# Minibinder design against a methyltransferase DNA-binding domain

The target was a methylated-DNA-[protein]-cysteine S-methyltransferase DNA binding domain-containing protein from the Microgenomates group, and the binder was a helical miniprotein of 65 residues.

Target sequence: MQDQLKQRIIEIVKKIPAGKVATYGQIAEMVGIRDARMVARAISGNEDPEIPCHRLVKADGLLALNYSKGDWREDRKKLLLEGVGFLAERRVDLERSRCEY

Starting binder: SEEEEREREIKSLKEQIVDLIQKLGEPKYAKEFIEILNKYKGKPAYVKELKKYLKKLKKAYKKRQ

Predicted structure:
């Protein structure tokens, strides 16, 4: 993965506000790539607390199970504390909470 | 300061509520919590409403034991 691409992905993810989420596909589109899995790889294993990886969700609002060592239950807790709504245990209400670009 | 103590209390209440929501597992509790946040955040009754909801969740959790 090009260092410039990874840095662009990180900068976009850092700007997702508390209370909002973005899909991996939204980020991929913004940086001009077809494979949303590259977004997941760019943030995989992240330990920087300024990068809010818990605000990234799969298409249709599902919380990612494992891109590294994440636990979707911890992501759910963080999102609930930020006021993000859910339609099911692991599904974010994207209609209410999707970040718009 | 009293504002800092209030914010710590709010944080603690929200964490306890979210922990119980996770344990209860039903989507309705997350929805109710978000409605309380939307309605009361920044208002005088906020802490009181969080405490009231936490009590409701504790009762619901006890009944499932």
């Amino acid at each position: 993965m090009q260092d410039q691409l990874k840095q662009r992905i990180i900068e976009i993810v850092k700007k997702i506000p508390a209370g909002k989420v973005a899909t991996y596909g939204q980020i991929a589109e913004m940086v001009g790539i077809r494979d949303a899995r590259m977004v997941a790889r760019a943030i995989s294993g992240n330990e920087d607390p300024e990068i809010p990886c818990h605000r990234l969700v799969k298409a249709d609002g599902l919380l990612a199970l494992n891109y590294s060592k994440g636990d979707w239950r911890e992501d759910r807790k963080k999102l609930l504390l930020e006021g993000v709504g859910f339609l099911a245990e692991r599904r974010v209400d994207l209609e209410r909470s999707r970040c718009e670009y | 300061s009293e504002e800092e103590e209030r914010e710590r209390e709010i944080k603690s209440l929200k964490e306890q509520i979210v922990d119980l929501i996770q344990k209860l597992g039903e989507p309705k509790y997350a929805k109710e919590f978000i409605e309380i946040l939307n309605k009361y955040k920044g208002k005088p009754a906020y802490v009181k409403e969080l405490k009231k909801y936490l009590k409701k969740l504790k009762k619901a959790y006890k009944k499932r034991q």

The site comprised a target helix bearing Arg73, Arg76, Lys77, Leu80 and Leu81, together with the loop that follows it. Binder helix 1 lay against the target helix, with Val18 among Lys77 and the two leucines and Asp19 in a salt bridge with Lys77. From binder helix 2, Ile34 reached the loop at Gly83 and Val84.

All structures and outcomes here were computed, with each design judged at its predicted interface, and none was measured. Each trial mutated the best design so far, called the incumbent, and was compared with it.

## The binder face around target Leu80 and Leu81

Trial 1, Ile21→Leu/Ala30→Leu/Ile34→Ala, ranked worse than the starting design. Binder Ile21 and Ala30 had only grazed target Arg76 and Leu80, while Ile34 rested on the loop. The variant could not be placed reliably, so its contacts were unknown. Alanine may have left too little side chain to cover the loop, but the three mutations were not separated.

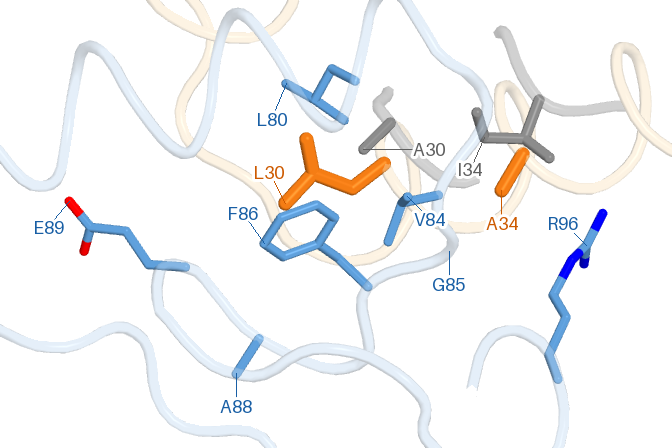
Ile34→Ala and Ala30→Leu, with old side chains in gray, new ones in orange and target residues including Leu80, Val84 and Phe86 in blue. In every panel, a dashed line is a polar contact in that particular model; a bond that most other predictions lack is treated as absent in the text.

In trial 2, Ile21→Arg/Gln22→Asn/Phe33→Gln gave far lower predicted affinity. Binder Gln22 had hydrogen-bonded to target Arg76 and the backbone of Arg73, and Phe33 had lightly touched target Leu80. No dependable binding mode emerged. An arginine beside target Arg76 could have caused repulsion, and two hydrophobic side chains near Leu80 were gone, though neither explanation was isolated.

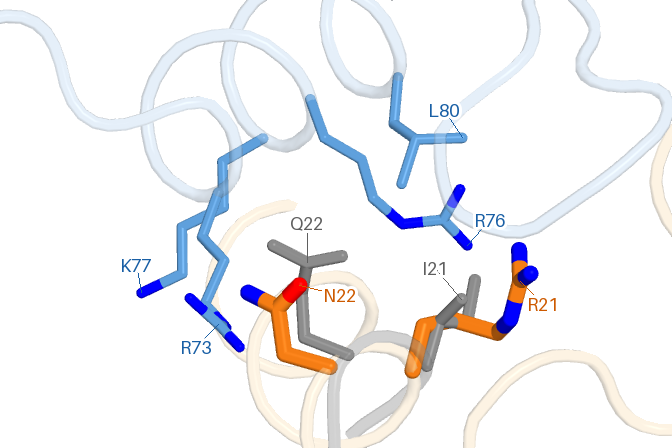
Gln22→Asn and Ile21→Arg, laid onto the earlier design's pose, with target Arg73, Arg76, Lys77 and Leu80.

Trial 3 tested Phe33→His alone, and the modelled interface deteriorated sharply. Phenylalanine's marginal contact with target Leu80 hardly explained so large an effect, yet with histidine the binder's position became uncertain. The more hydrophobic ring may have supported the binder's own helix packing as well as suiting the nearby leucine.

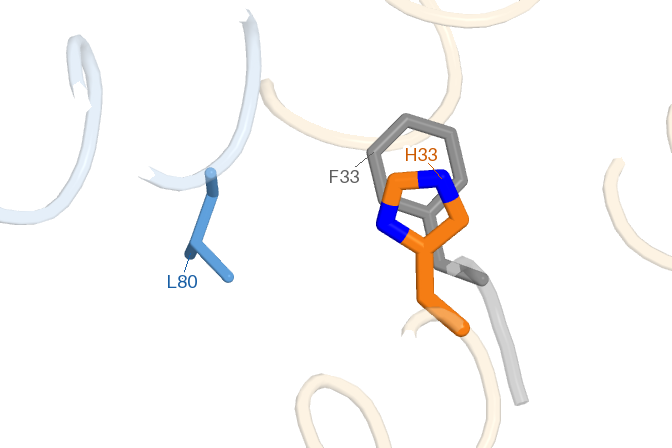
Phe33→His beside target Leu80.

Trial 4, Lys14→Leu/Glu15→Gln/Ile34→Tyr, was expected to reduce affinity. Binder Lys14 had hydrogen-bonded to the backbone of target Leu81, and Glu15 had leaned against the same residue. A leucine side chain cannot donate that bond, and tyrosine might have crowded the loop, but there was no trustworthy pose in which to check. The starting design remained the incumbent.

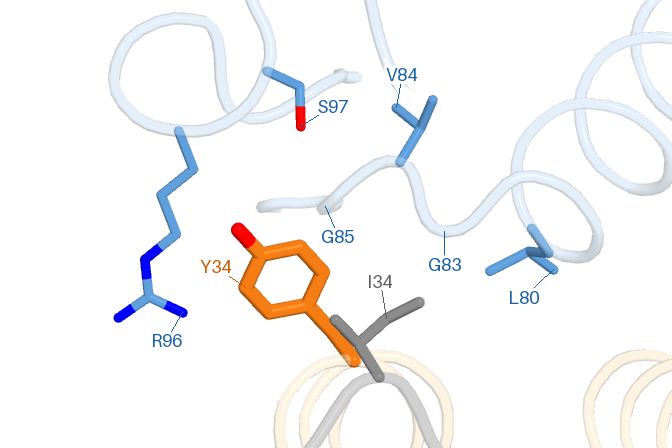
Ile34→Tyr with target residues including Leu80, Gly83, Val84 and Gly85.

With Val18→Leu in trial 5, predicted affinity was higher, and the variant became the incumbent. Leucine met the same target residues as valine, Lys77, Leu80 and Leu81, but the binder shifted. Its Phe33 settled against target Leu80, Ile34 reached target Phe86, and Lys14 moved its backbone hydrogen bond from Leu81 to Leu80. Binder Gln22 lost both hydrogen bonds. The added hydrophobic packing apparently outweighed those polar losses.

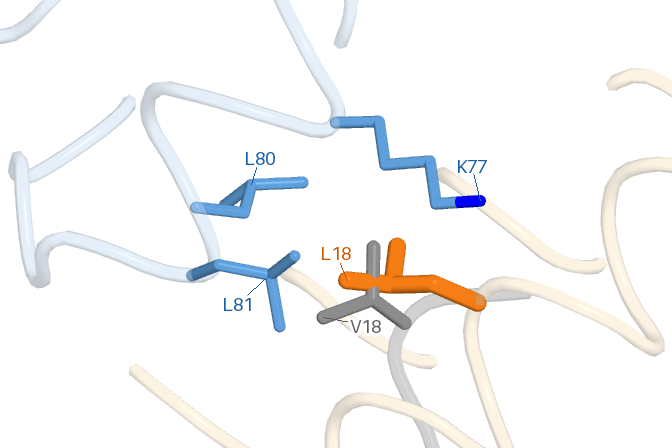
Val18→Leu among target Lys77, Leu80 and Leu81.

## The charged edges at target Glu89 and Lys77

Trial 6, Pro27→Leu, ranked far worse. The proline, in binder helix 2, had just brushed target Glu89, and the leucine variant found no well-defined placement. That faint original contact did not account for the loss.

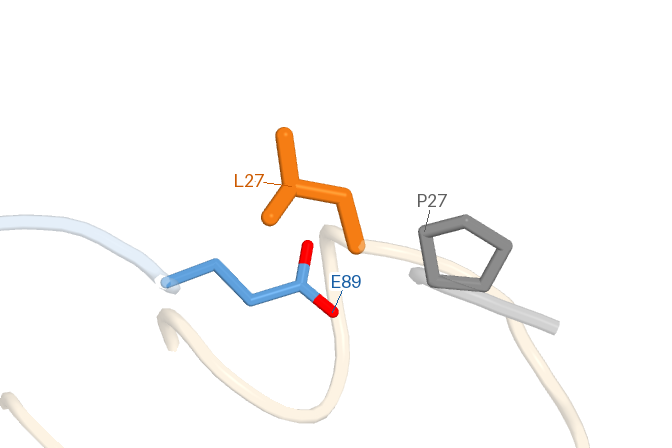
Pro27→Leu near target Glu89.

Trial 7 introduced Gln22→Asp, which improved the modelled interface and was carried forward. Since the shift, binder Gln22 had done little more than skim target Lys77. Aspartate formed a salt bridge with that lysine, although it also came close to the negative charge of target Glu74. The attraction seemed to count for more than the repulsion.

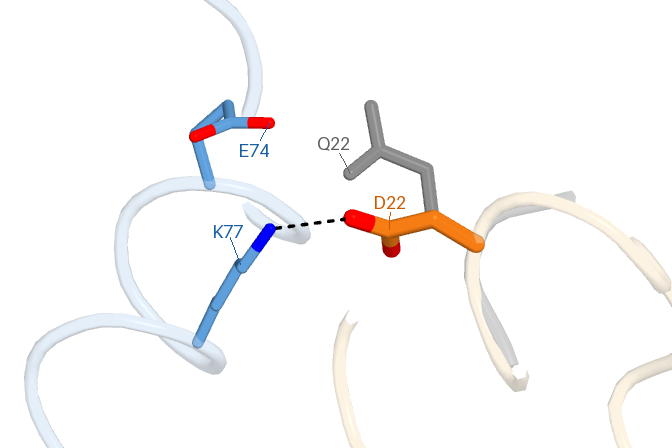
Gln22→Asp with target Glu74 and Lys77.

## Contacts spanning the target helix and loop

Lys14→Leu/Lys31→Asn/Tyr46→Phe, trial 8, was expected to hurt binding considerably. Binder Lys14 had bonded to the backbone of target Leu80 and lain against Leu81, whereas leucine kept only a slight contact with Leu81. Asn31 replaced lysine's packing against target Glu89 with a hydrogen bond to its backbone. Position 46, in binder helix 3, had no persistent target contact in either form.

Elsewhere, binder Ile34 gained contact with target Ala88, and binder Lys41 lost a hydrogen bond to the backbone of target Gly83. Losing these lysine-to-backbone bonds was a plausible cause, though no single mutation could be blamed.

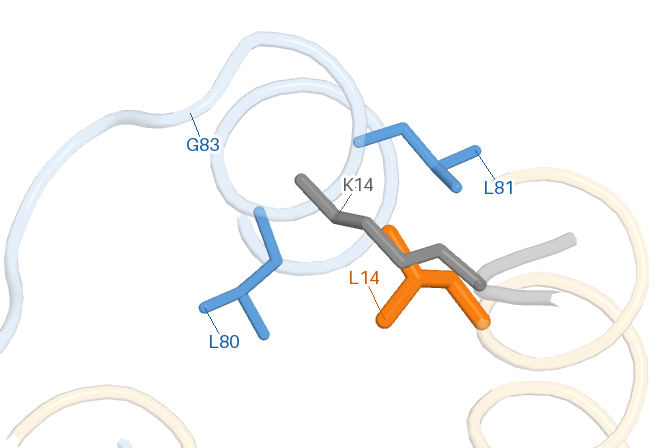
Lys14→Leu near target Leu80, Leu81 and Gly83.

Predicted affinity was much lower in trial 9, Glu15→Asp/Leu18→Ile/Leu37→Ser. Binder Glu15 and Leu18 had both rested on the target helix, and Leu37 had just reached target Leu80. The variant's docking was too uncertain to interpret. A shorter acid, different branching at position 18 or a small polar replacement for leucine could each have loosened the packing.

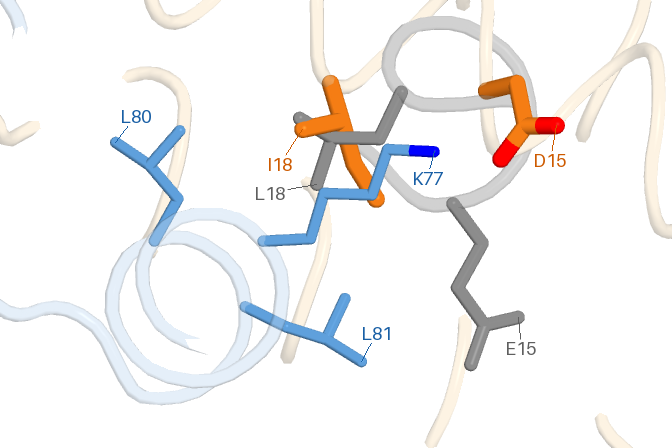
Leu18→Ile and Glu15→Asp with target Lys77, Leu80 and Leu81.

Trial 10, Leu18→Lys/Phe33→Gln/Asn38→Ala, ranked far worse and yielded no reliable complex. It put a positive charge where binder Leu18 had met target Lys77 and the two leucines, probably a poor setting for one. It also removed the Phe33 ring and the amide through which binder Asn38 had bonded to target Arg96 and the backbone of Phe86. Any of these could have contributed.

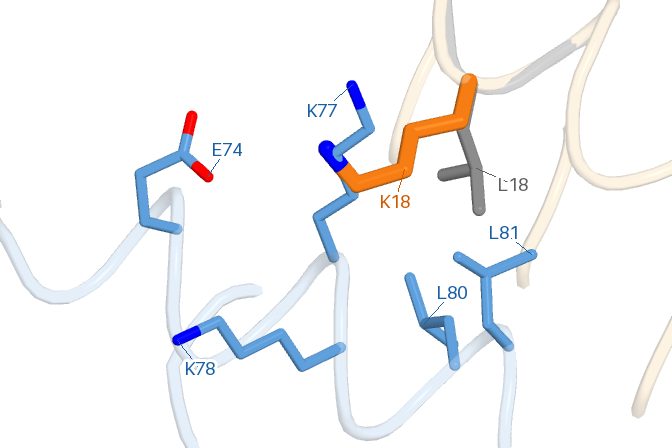
Leu18→Lys, laid onto the earlier design's pose, with target residues including Lys77, Leu80 and Leu81.

Trial 11 repeated Pro27→Leu, now alongside Asp22, and the modelled interface deteriorated greatly. This time the leucine could be located, pressed against target Glu89, which proline had scarcely reached. A charged glutamate presumably offered a hydrophobic side chain little reward for the closer contact.

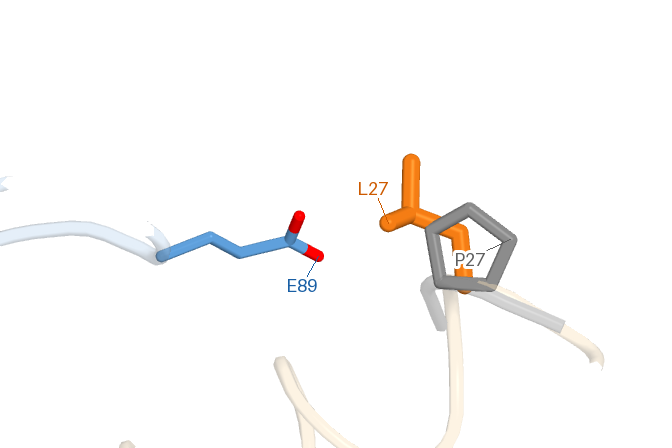
Pro27→Leu alongside target Glu89.

Glu15→Asp alone, in trial 12, was expected to reduce affinity substantially. Glutamate had lain against target Leu81, but aspartate, one methylene shorter, made only glancing contact. Because the charge was unchanged, the result suggested that reach mattered here: the carbon stem of a charged residue can help cover a hydrophobic neighbour.

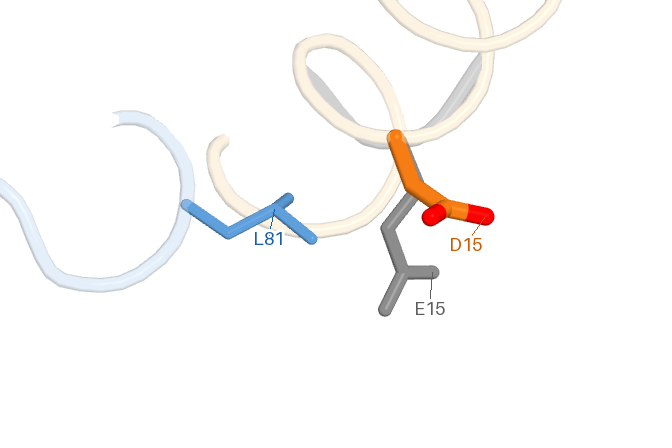
Glu15→Asp beside target Leu81.

Trial 13 combined Lys14→Arg/Glu15→Gln/Leu37→Tyr and ranked far worse. Binder Lys14 and Glu15 had both contacted target Leu81, with Leu37 at the fringe of target Leu80. The new arrangement could not be determined. Arginine kept the charge at position 14 and glutamine the length at 15, but their altered end groups, or the bulk of tyrosine, may have disturbed the fit.

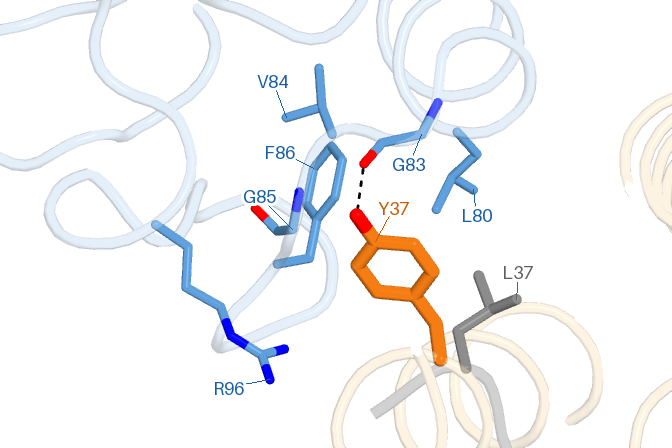
Leu37→Tyr with target residues including Leu80, Phe86 and Arg96.

In trial 14, Ile34→Leu lowered predicted affinity steeply. In the incumbent, Ile34 sat against target Phe86 and Glu89, while the leucine variant had no convincing orientation. Since the two side chains are similarly hydrophobic isomers, the position of the branch probably mattered.

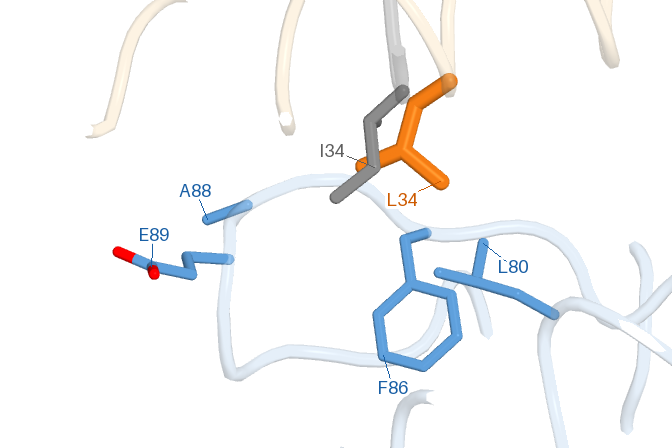
Ile34→Leu with target Leu80, Phe86, Ala88 and Glu89.

Trial 15, Lys31→Tyr, was expected to hurt binding badly. Lysine had run alongside target Glu89, whereas tyrosine held no consistent contact with the target. The rigid, neutral ring seemed less able to engage this loop than a flexible side chain with a polar tip.

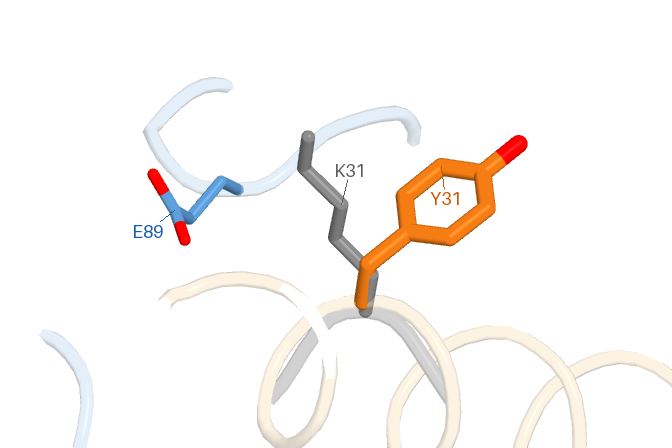
Lys31→Tyr with target Glu89.

With Lys14→Trp in trial 16, the modelled interface deteriorated severely. Lysine had offered a slender stem to target Leu81 and an amino group to the backbone of Leu80. A bulky indole probably could not reproduce that pairing, although the variant's contacts were unresolved. The incumbent still carried only Val18→Leu/Gln22→Asp.

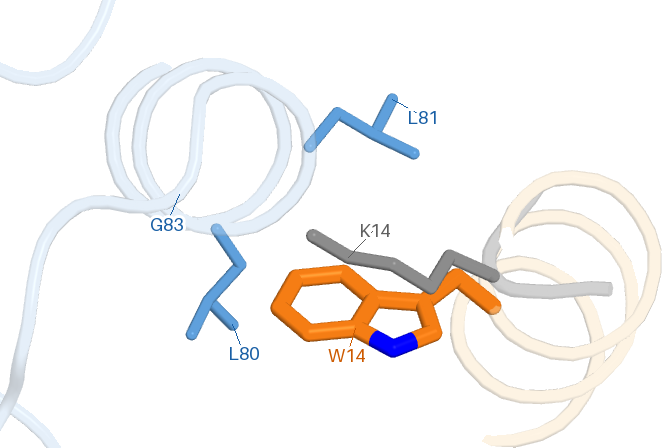
Lys14→Trp near target Leu80, Leu81 and Gly83.

Trial 17, Leu18→Val/Pro27→Leu/Lys31→Gln, ranked better and became the incumbent. The restored Val18 retained contact with target Lys77, Leu80 and Leu81, and the binder shifted again. Leu27 now lay across target Phe86, Leu87 and Ala88, and Gln31 exchanged lysine's contact with Glu89 for a hydrogen bond to the Phe86 backbone. Binder Ala30 and Ile34 closed onto target Leu80, and Lys14 returned its hydrogen bond to the Leu81 backbone. Asp22 lost both its salt bridge with target Lys77 and its proximity to Glu74.

Pro27→Leu had twice ranked far worse alone. Here the accompanying mutations may have allowed a pose in which leucine found hydrophobic partners, but their individual contributions remained unknown.

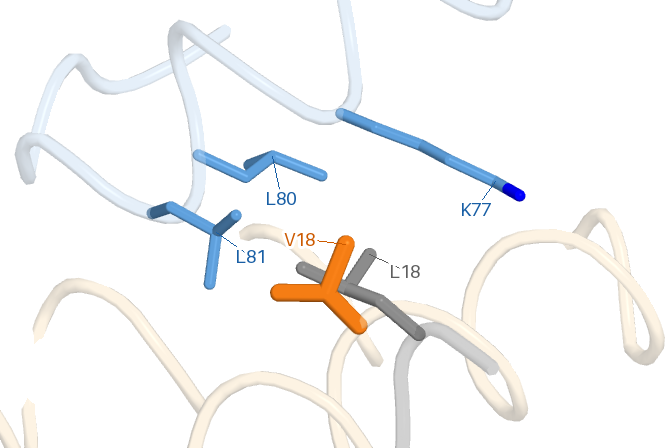
Leu18→Val among target Lys77, Leu80 and Leu81.

## The whole interface

The best design came from trial 17 and ranked far better than the start. It differed from the start by Gln22→Asp/Pro27→Leu/Lys31→Gln, and its interface was predicted with confidence.

Final binder: SEEEEREREIKSLKEQIVDLIDKLGELKYAQEFIEILNKYKGKPAYVKELKKYLKKLKKAYKKRQ

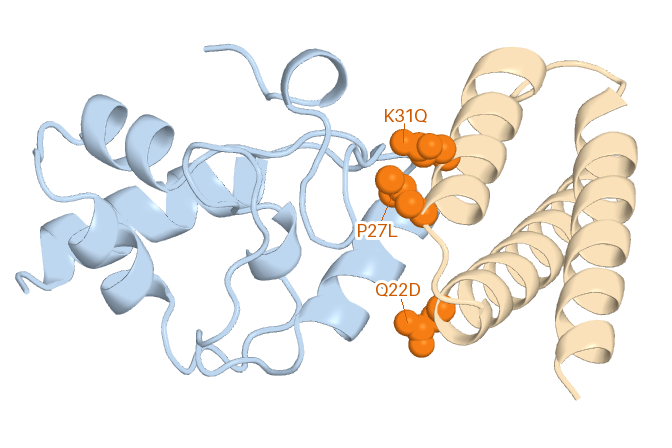
The final complex, with the target in pale blue, the binder in pale orange and side chains that differ from the start as orange spheres.

Along the target helix, the predictions favored close coverage of Leu80 and Leu81. On binder helix 1, this meant valine or leucine at 18, depending on the surrounding sequence, lysine at 14 to bond to the target backbone, and the reach of glutamate at 15. Acidic side chains suited target Lys77, with Asp19 forming the final salt bridge and Asp22 resting against the lysine.

On binder helix 2, the predictions favored Phe33 and the β-branched Ile34, which joined Ala30 around target Leu80, with Ile34 also covering Gly83 to Gly85. A hydrophobic Leu27 and a hydrogen-bonding Gln31 extended the interface along the target loop, an arrangement seen only together with Val18.

The clearest changes to avoid were those that lowered predicted affinity on their own: tryptophan at 14, aspartate at 15, tyrosine at 31, histidine at 33, leucine at 34, and leucine at 27 without its accompanying mutations. Preserving charge or hydrophobicity did not ensure a good modelled fit, which also appeared to depend on side-chain length, branching and the binder's pose.